# A nanobody against an IS110 family transposase

A tyrosine on a loop just past the end of a helix marks this site on an IS110 family transposase from an unclassified Mesorhizobium. The sequence may represent only one domain of the protein. All structures and binding outcomes here come from computation, not measurement.

Target: MAFLHQQPQLCLGLDIAKDTITASDGTTTRVIDNRRRAIRAFLKSYKHIDLVVCEPTGGHEGLLLEECLCADIACHRADTLKVKSFIRSYGTHGKSDAIDAAMLWTYGRERWDKLALWQAPDPDETRLRALVRRRQELIAMKVAEKNRARAPGGGSRLPSRL

Starting nanobody (VHH): EVQLQASGGGLVQAGGSLRLSCAASRSSDPIINTGWYRQAPGKQRELVASIRDDGNTYYPDSVKGRFAISRDNAENTVYLQMNSLKPEDTAVYYCNTIDSNGKLFWGQGTQVTVSS

Modelled complex:
């Protein structure tokens, strides 16, 4: 696993939602669209970013992770339970996207040397998973067709498929 | 909205001590985190201590055991006690706060100079 070797100068805390990202840089809080061009422009608005800390929310962090990879920006995908344990006192003051972004920024500032850097999945591993999923889908389709063929009143033959 | 006043810097010989203060103005929003940072000439700003509203503290290894952060709620002030000072501790020291709305505020710096 890869880790930073020195304290980051600029750390960003990013709270990810489906349609928006709320970002803290330790000075200001910004809200941007969770879209490729908006994320790219946002990251380019900084001269240099040493660490991005984000929390996965429903898997919506994908575009951010890709854009960080393309820009060679170190990124940590935080575990929700570890972050909550780290900043437990903040839970007594309510929750907002701005608080969450500020806490992810704080998490990066305090834990940077213990935060594993995200790495893109192995292309061969991704391809293998897709083949396994397709095999499972074809098996489920085969079982469904077998069950129809045994139904009362006889089965119907389906056209062959590619 | 929150105004921070950092003070207590000065010149001290190696092995000496200083106490920095970060006083926050009155605010309707509670302060949930206060941090101390330093920036030496030609170097990047770095975190040296923080304290949460529940009393939890953090120190990097470079200052752990030598620096102590504390809070006086009656005075709305956070202190940084710096002991066993070394020349490499020479820097401008800054404090910041995070309020219950997630807003970050930064104070002006105070110079600490440690002579050998």
């Amino acid at each position: 696993m890869a880790f930073l070797h020195q304290q980051p100068q600029l750390c960003l805390g990013l709270d990810i939602a489906k349609d928006t990202i709320t970002a803290s840089d330790g000075t200001t809080t910004r809200v941007i669209d969770n879209r490729r061009r908006a994320i790219r422009a946002f990251l380019k608005s900084y001269k240099h970013i040493d660490l991005v800390v984000c929390e996965p929310t429903g898997g919506h962090e994908g575009l951010l992770l890709e854009e960080c990879l393309c820009a060679d920006i170190a990124c940590h995908r935080a575990d929700t339970l570890k972050v909550k344990s780290f900043i437990r006192s903040y839970g007594t003051h309510g929750k907002s996207d701005a608080i969450d972004a500020a806490m992810l920024w704080t998490y990066g500032r305090e834990r940077w040397d213990k935060l594993a850097l995200w790495q893109a999945p192995d292309p061969d591993e991704t391809r293998l998973r897709a083949l396994v999923r397709r095999r499972q889908e074809l098996i489920a389709m085969k079982v469904a067709e077998k069950n129809r063929a045994r139904a009362p009143g006889g089965g119907s033959r389906l056209p062959s498929r590619l | 909205e929150v105004q921070l006043q950092a003070s207590g810097g000065g010149l001290v010989q190696a092995g000496g001590s200083l106490r920095l203060s970060c006083a926050a103005s009155r605010s309707s929003d509670p302060i949930i985190n206060t941090g101390w940072y330093r920036q030496a000439p030609g170097k990047q700003r770095e975190l040296v201590a923080s304290i949460r509203d529940d009393g939890n503290t953090y120190y990097p290894d470079s200052v752990k055991g030598r620096f102590a952060i504390s809070r006086d709620n009656a005075e709305n002030t956070v202190y940084l006690q710096m002991n066993s000072l070394k020349p490499e501790d020479t820097a401008v020291y800054y404090c910041n706060t995070i309020d219950s709305n997630g807003k970050l505020f930064w104070g002006q710096g105070t110079q600490v100079t440690v002579s050998s």

Residues are numbered sequentially along each chain, not by an antibody scheme. At the start, the binder's CDR1 lies against target Tyr90 and His93, its CDR2 against Phe86, Ser89, Tyr90 and Glu110, and its CDR3 against Gly26, His93, Met103 and Trp105. Each variant changes the working design, the best so far, and is compared with it.

## N96F

Would N96F bind less well than the working design?

Result: Yes, it is predicted to bind far less well. Binder Asn96, in CDR3, only grazes target Trp105, and the variant has no reliable pose. Such light contact does not explain the loss, though there may be too little room for a ring.

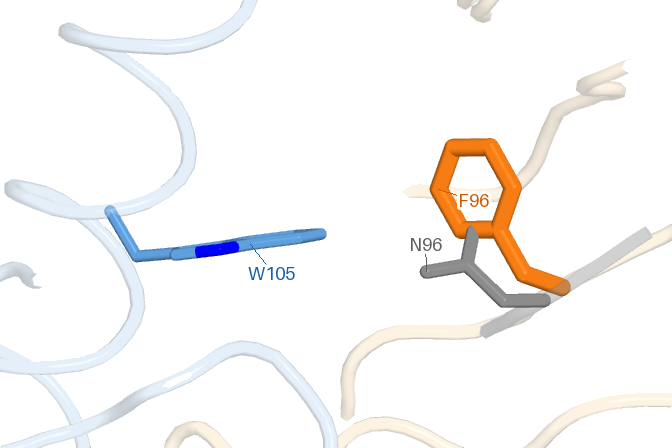
N96F overlaid on the earlier pose near target Trp105, with the old side chain gray, the new one orange and the target blue. These views use one predicted model apiece and draw its polar contacts as dashes; only those that persist from model to model count as bonds in the text.

## R52V + Y58R + G102P

Is R52V + Y58R + G102P predicted to be the better binder?

Result: No, it is predicted to be far worse. In CDR2, binder Arg52 hydrogen-bonds to the backbone of target Phe86, rests against Phe86 and Tyr90, and forms a salt bridge with Glu110. Valine has neither the reach nor the charge for this. Binder Tyr58 also loses its ring, and CDR3 Gly102 its flexibility. Without a dependable pose, the blame cannot be divided.

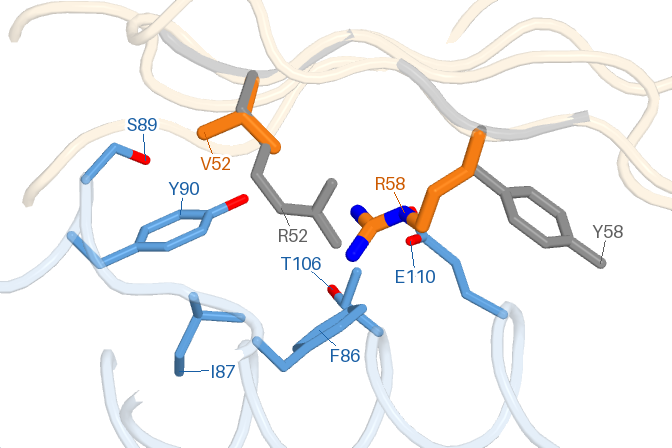
R52V + Y58R overlaid on the earlier pose near target Phe86, Tyr90 and Glu110.

## Y58K

With Y58K, would the binder hold the target more firmly?

Result: No, the predicted hold is far weaker. Binder Tyr58 lies against target Glu110 and hydrogen-bonds to its backbone. Lysine might seem a natural partner for glutamate, yet no convincing pose emerges. The flat ring probably matters more than an opposite charge.

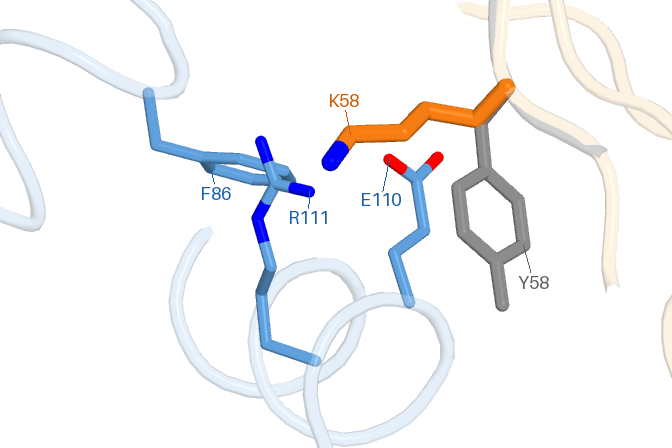
Y58K overlaid on the earlier pose near target Phe86, Glu110 and Arg111.

## P30T

Would P30T weaken binding?

Result: Yes, predicted binding is weaker. Binder Pro30, in CDR1, sits against target His93. The variant's placement is uncertain, but threonine may give up both that fit and proline's stiffening of the loop.

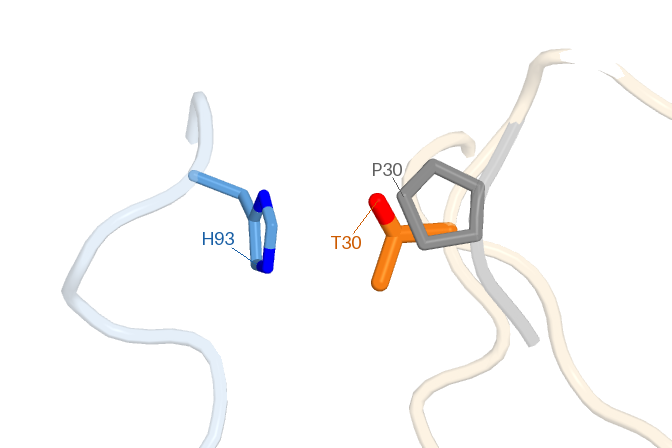
P30T beside target His93.

## S50R + L104W

Does S50R + L104W come out as the better binder?

Result: No, it is predicted to be much worse. Binder Ser50, in CDR2, hydrogen-bonds to target Glu110, while CDR3 Leu104 contacts Gly26 and Trp105. Both replacements are larger, so either could crowd the interface, but there is no trustworthy pose to check.

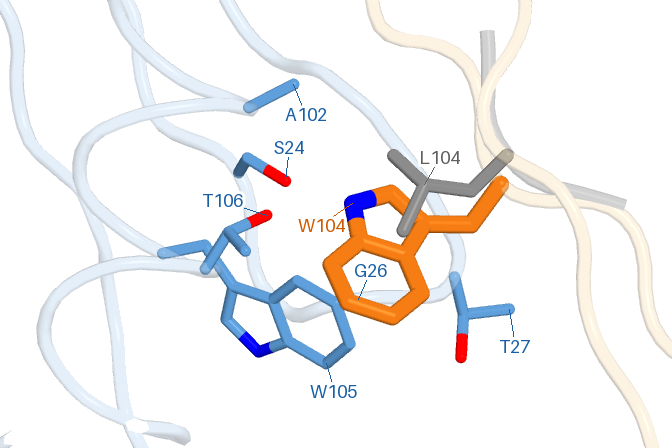
L104W overlaid on the earlier pose near target Gly26 and Trp105.

## I32F

Would I32F give a firmer hold?

Result: No, the predicted hold is weaker. Binder Ile32, in CDR1, nestles against target Tyr90 and Met103. Phenylalanine is also hydrophobic but yields no reliable pose, suggesting that its ring is too large or the wrong shape.

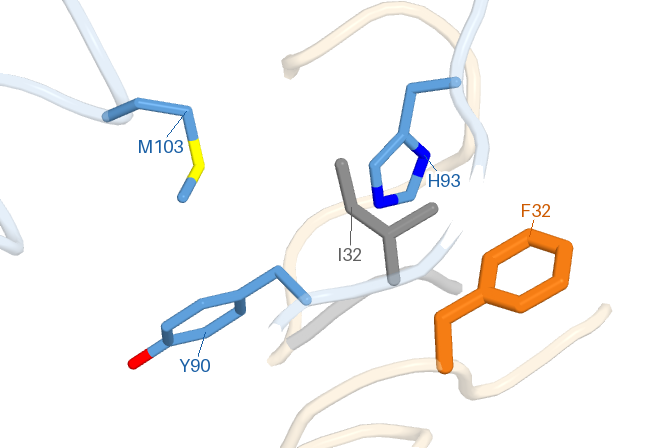
I32F beside target Tyr90, His93 and Met103.

## D53N + S100E + N101R

Would D53N + S100E + N101R bind less well?

Result: Yes, far less well in the prediction. Binder Asp53, in CDR2, brushes target Ser89 and His93. In CDR3, Ser100 rests on His93 and Asn101 skims Ser96, Ala98 and Ile99. Long, charged side chains may suit that CDR3 stretch poorly, but the pose is unresolved and no change is isolated.

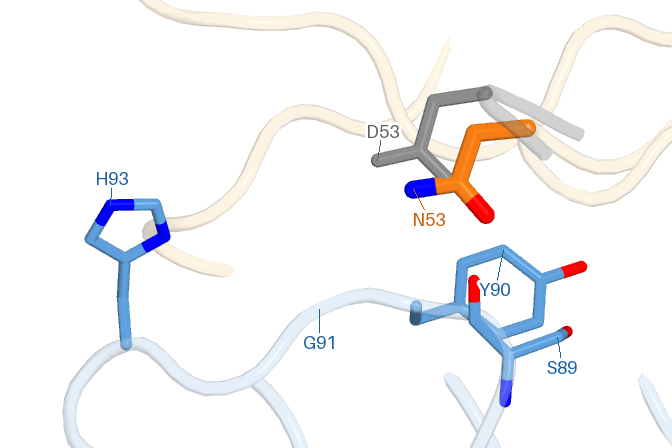
D53N beside target Ser89, Tyr90 and His93.

## R52E + L104Y

Is R52E + L104Y predicted to bind better?

Result: No, it is predicted to be far worse. Glutamate at binder position 52 replaces the salt-bridge partner of target Glu110 with a like charge, while tyrosine at 104 adds bulk near Gly26 and Trp105. Either could account for the lack of a credible pose.

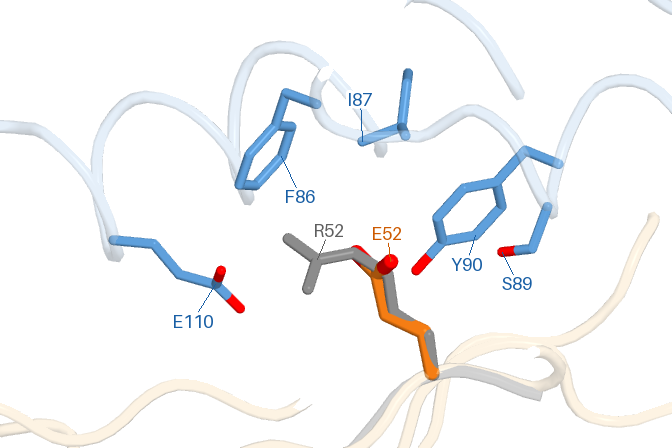
R52E overlaid on the earlier pose near target Phe86, Tyr90 and Glu110.

## Y58L + I98V

Would the binder grip more firmly with Y58L + I98V?

Result: No, the predicted grip is weaker. Leucine removes the binder's ring and hydroxyl beside target Glu110, and valine shortens CDR3 Ile98, which touches Met103. Both may loosen the packing, although the variant cannot be placed with confidence.

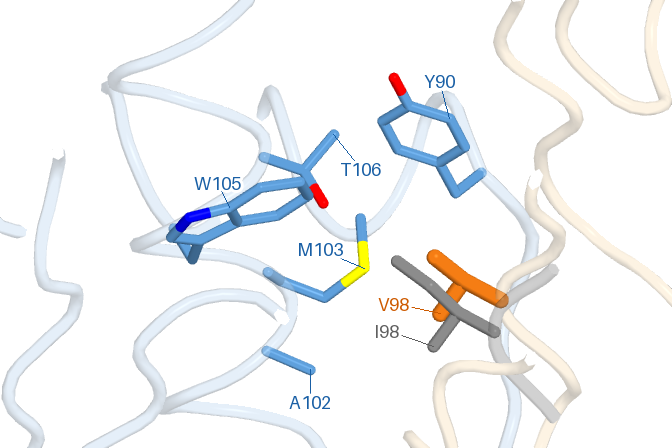
I98V beside target Ala102, Met103 and Trp105.

## P30E + G102R

Would P30E + G102R reduce binding?

Result: Yes, the predicted loss is large. The binder gives up Pro30 against target His93, and arginine replaces Gly102, which lies just within reach of Thr29, Ala98, Ile99 and Ala102. That largely nonpolar patch may not accommodate a long, charged side chain. No reliable pose separates the two effects.

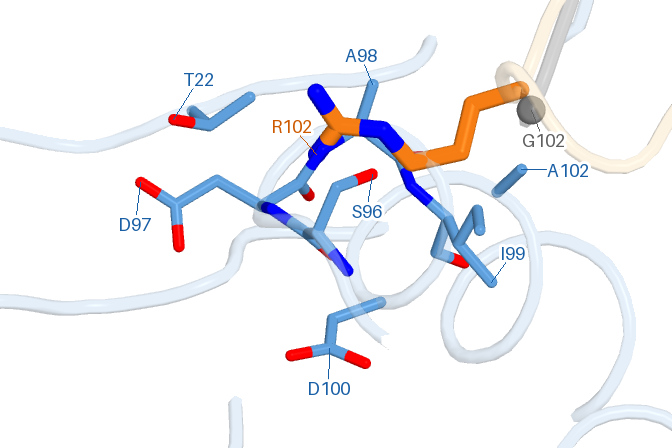
G102R overlaid on the earlier pose near target Ala98, Ile99 and Ala102.

## N33Y

Is N33Y the better binder in the prediction?

Result: Yes, it is predicted to be far better. Binder Asn33, in CDR1, touches target Tyr90 and hydrogen-bonds to it. Tyrosine drops that bond but keeps the contact and extends to Thr106, while binder Ile98 gains contact with Ala102. Filling the space between the target's loop and helix appears to be worth more than the hydrogen bond. N33Y joins the working design.

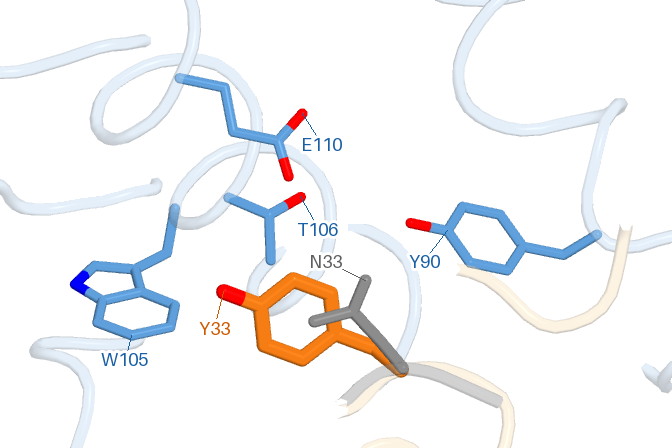
N33Y beside target Tyr90, Trp105 and Thr106.

## R52K + D54T + G102R

Would R52K + D54T + G102R tighten the hold?

Result: No, the predicted hold is far weaker. In the working design, binder Arg52 now hydrogen-bonds to target Ser89 and lies against Phe86 and Tyr90, while CDR2 Asp54 touches Ser89. Lysine keeps the charge but lacks arginine's flat, bond-donating tip. However, Asp54 and Gly102 change too, and the pose is unreliable, so the cause stays open.

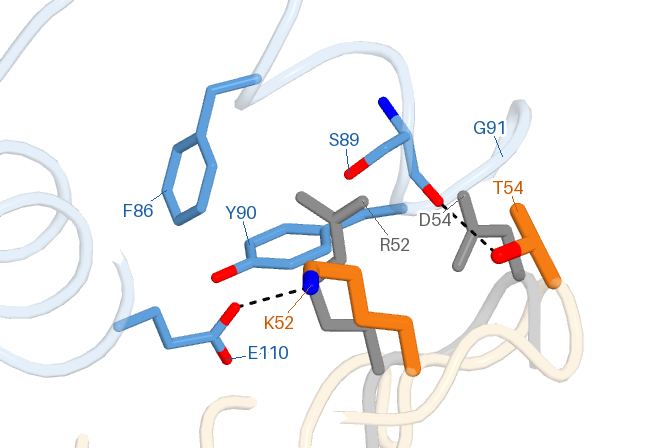
R52K + D54T beside target Phe86, Ser89 and Tyr90.

## I32V + D53N

Would I32V + D53N bind less well than the working design?

Result: No, it is predicted to bind better. Binder Val32 keeps isoleucine's contact with target Tyr90 but lets go of His93 and Met103. Asn53 also stays against Tyr90, without the hydrogen bond Asp53 has to His93 in the N33Y design. These losses do not explain the gain, though a smaller side chain and a neutral one may settle more easily around Tyr90. Both changes are carried forward.

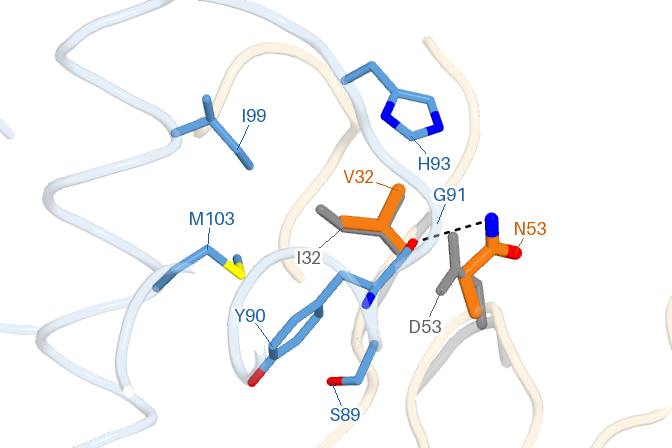
I32V + D53N beside target Tyr90, His93 and Met103.

## Y58F + D99T + L104T

Is Y58F + D99T + L104T predicted to be the stronger binder?

Result: Yes, it is predicted to be stronger. Binder Phe58 keeps a ring against target Glu110 without the backbone hydrogen bond. In CDR3, Thr99 barely reaches Ile99, just like the aspartate it replaces, and Thr104 retains Gly26 but leaves Trp105. Framework Arg45 gains a backbone hydrogen bond to target Arg109, perhaps through a small shift of the binder. No single change can claim the gain, and all three are kept.

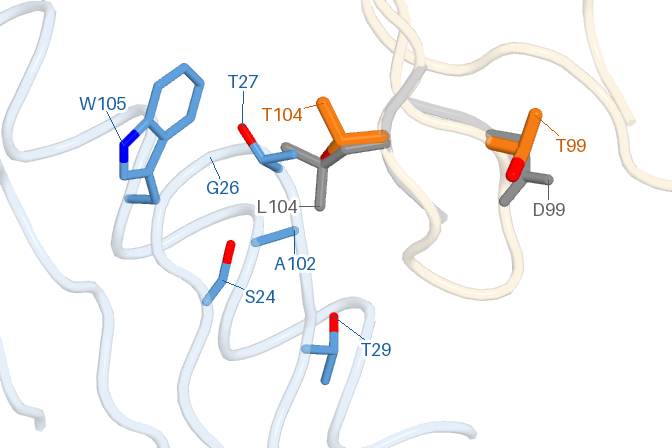
L104T + D99T beside target Gly26, Ala102 and Trp105.

## R52F + F58Y

With R52F + F58Y, would the binder hold on more firmly?

Result: No, less firmly in the prediction. Binder Phe52 contacts target Tyr90 and Met103 but cannot make arginine's hydrogen bond to Ser89. Tyr58 restores the bond to the Glu110 backbone. Meanwhile, binder Val32 and Tyr33 both lose contact with Tyr90, suggesting that the new ring disturbs their packing.

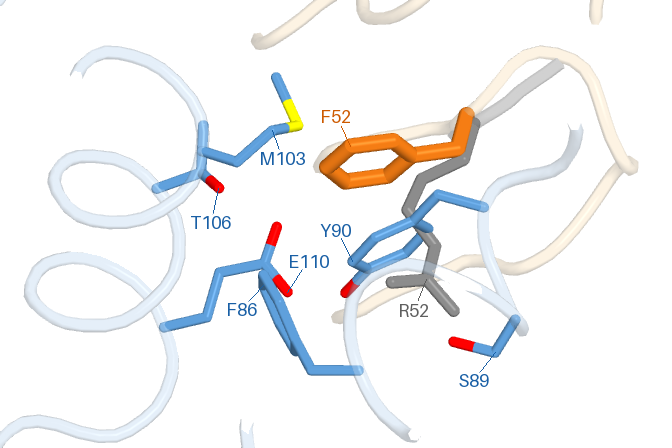
R52F beside target Ser89, Tyr90 and Met103.

## The final design

The best design carries I32V + N33Y + D53N + Y58F + D99T + L104T. It is predicted to bind far better than the starting nanobody, and its interface is modelled with confidence.

Final sequence: EVQLQASGGGLVQAGGSLRLSCAASRSSDPIVYTGWYRQAPGKQRELVASIRNDGNTFYPDSVKGRFAISRDNAENTVYLQMNSLKPEDTAVYYCNTITSNGKTFWGQGTQVTVSS

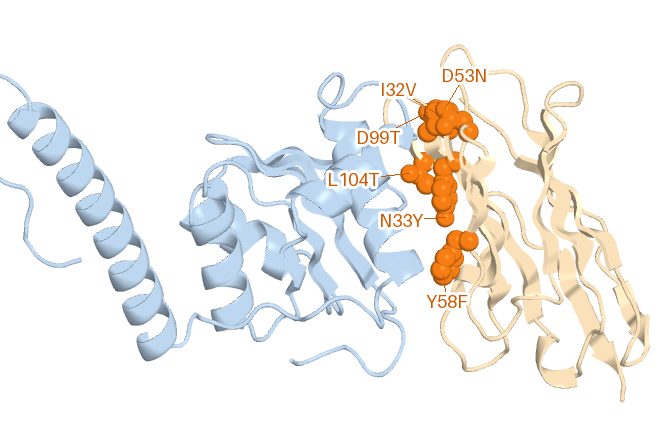
The final complex, with the target pale blue, the binder pale orange and the side chains that differ from the start as orange spheres.

## What this target wants

The predictions favor close packing around target Tyr90. The clearest case is tyrosine at binder position 33, which also reaches Thr106. They favor a compact aliphatic residue at 32, proline at 30, and arginine at 52 to bond with Ser89, although Arg52 is never changed alone.

At target Glu110, the favored arrangement is a small hydrogen-bonding serine at binder position 50 and an aromatic ring at 58, whose hydroxyl appears dispensable. Binder Ile98 supplies hydrophobic contact with the helix bearing Ala102, Met103 and Trp105, and a modest threonine at 104 fits against Gly26. The framework contributes too, with Tyr37 and Trp106 against target Trp105, and Arg45 and Leu47 at Arg109.

The predictions argue against phenylalanine at binder positions 32 and 96, lysine at 58 and threonine at 30. On weaker evidence from combined changes, they also disfavor replacing Arg52 or Gly102, large side chains at 50 and 104, and long, charged ones at 100 and 101.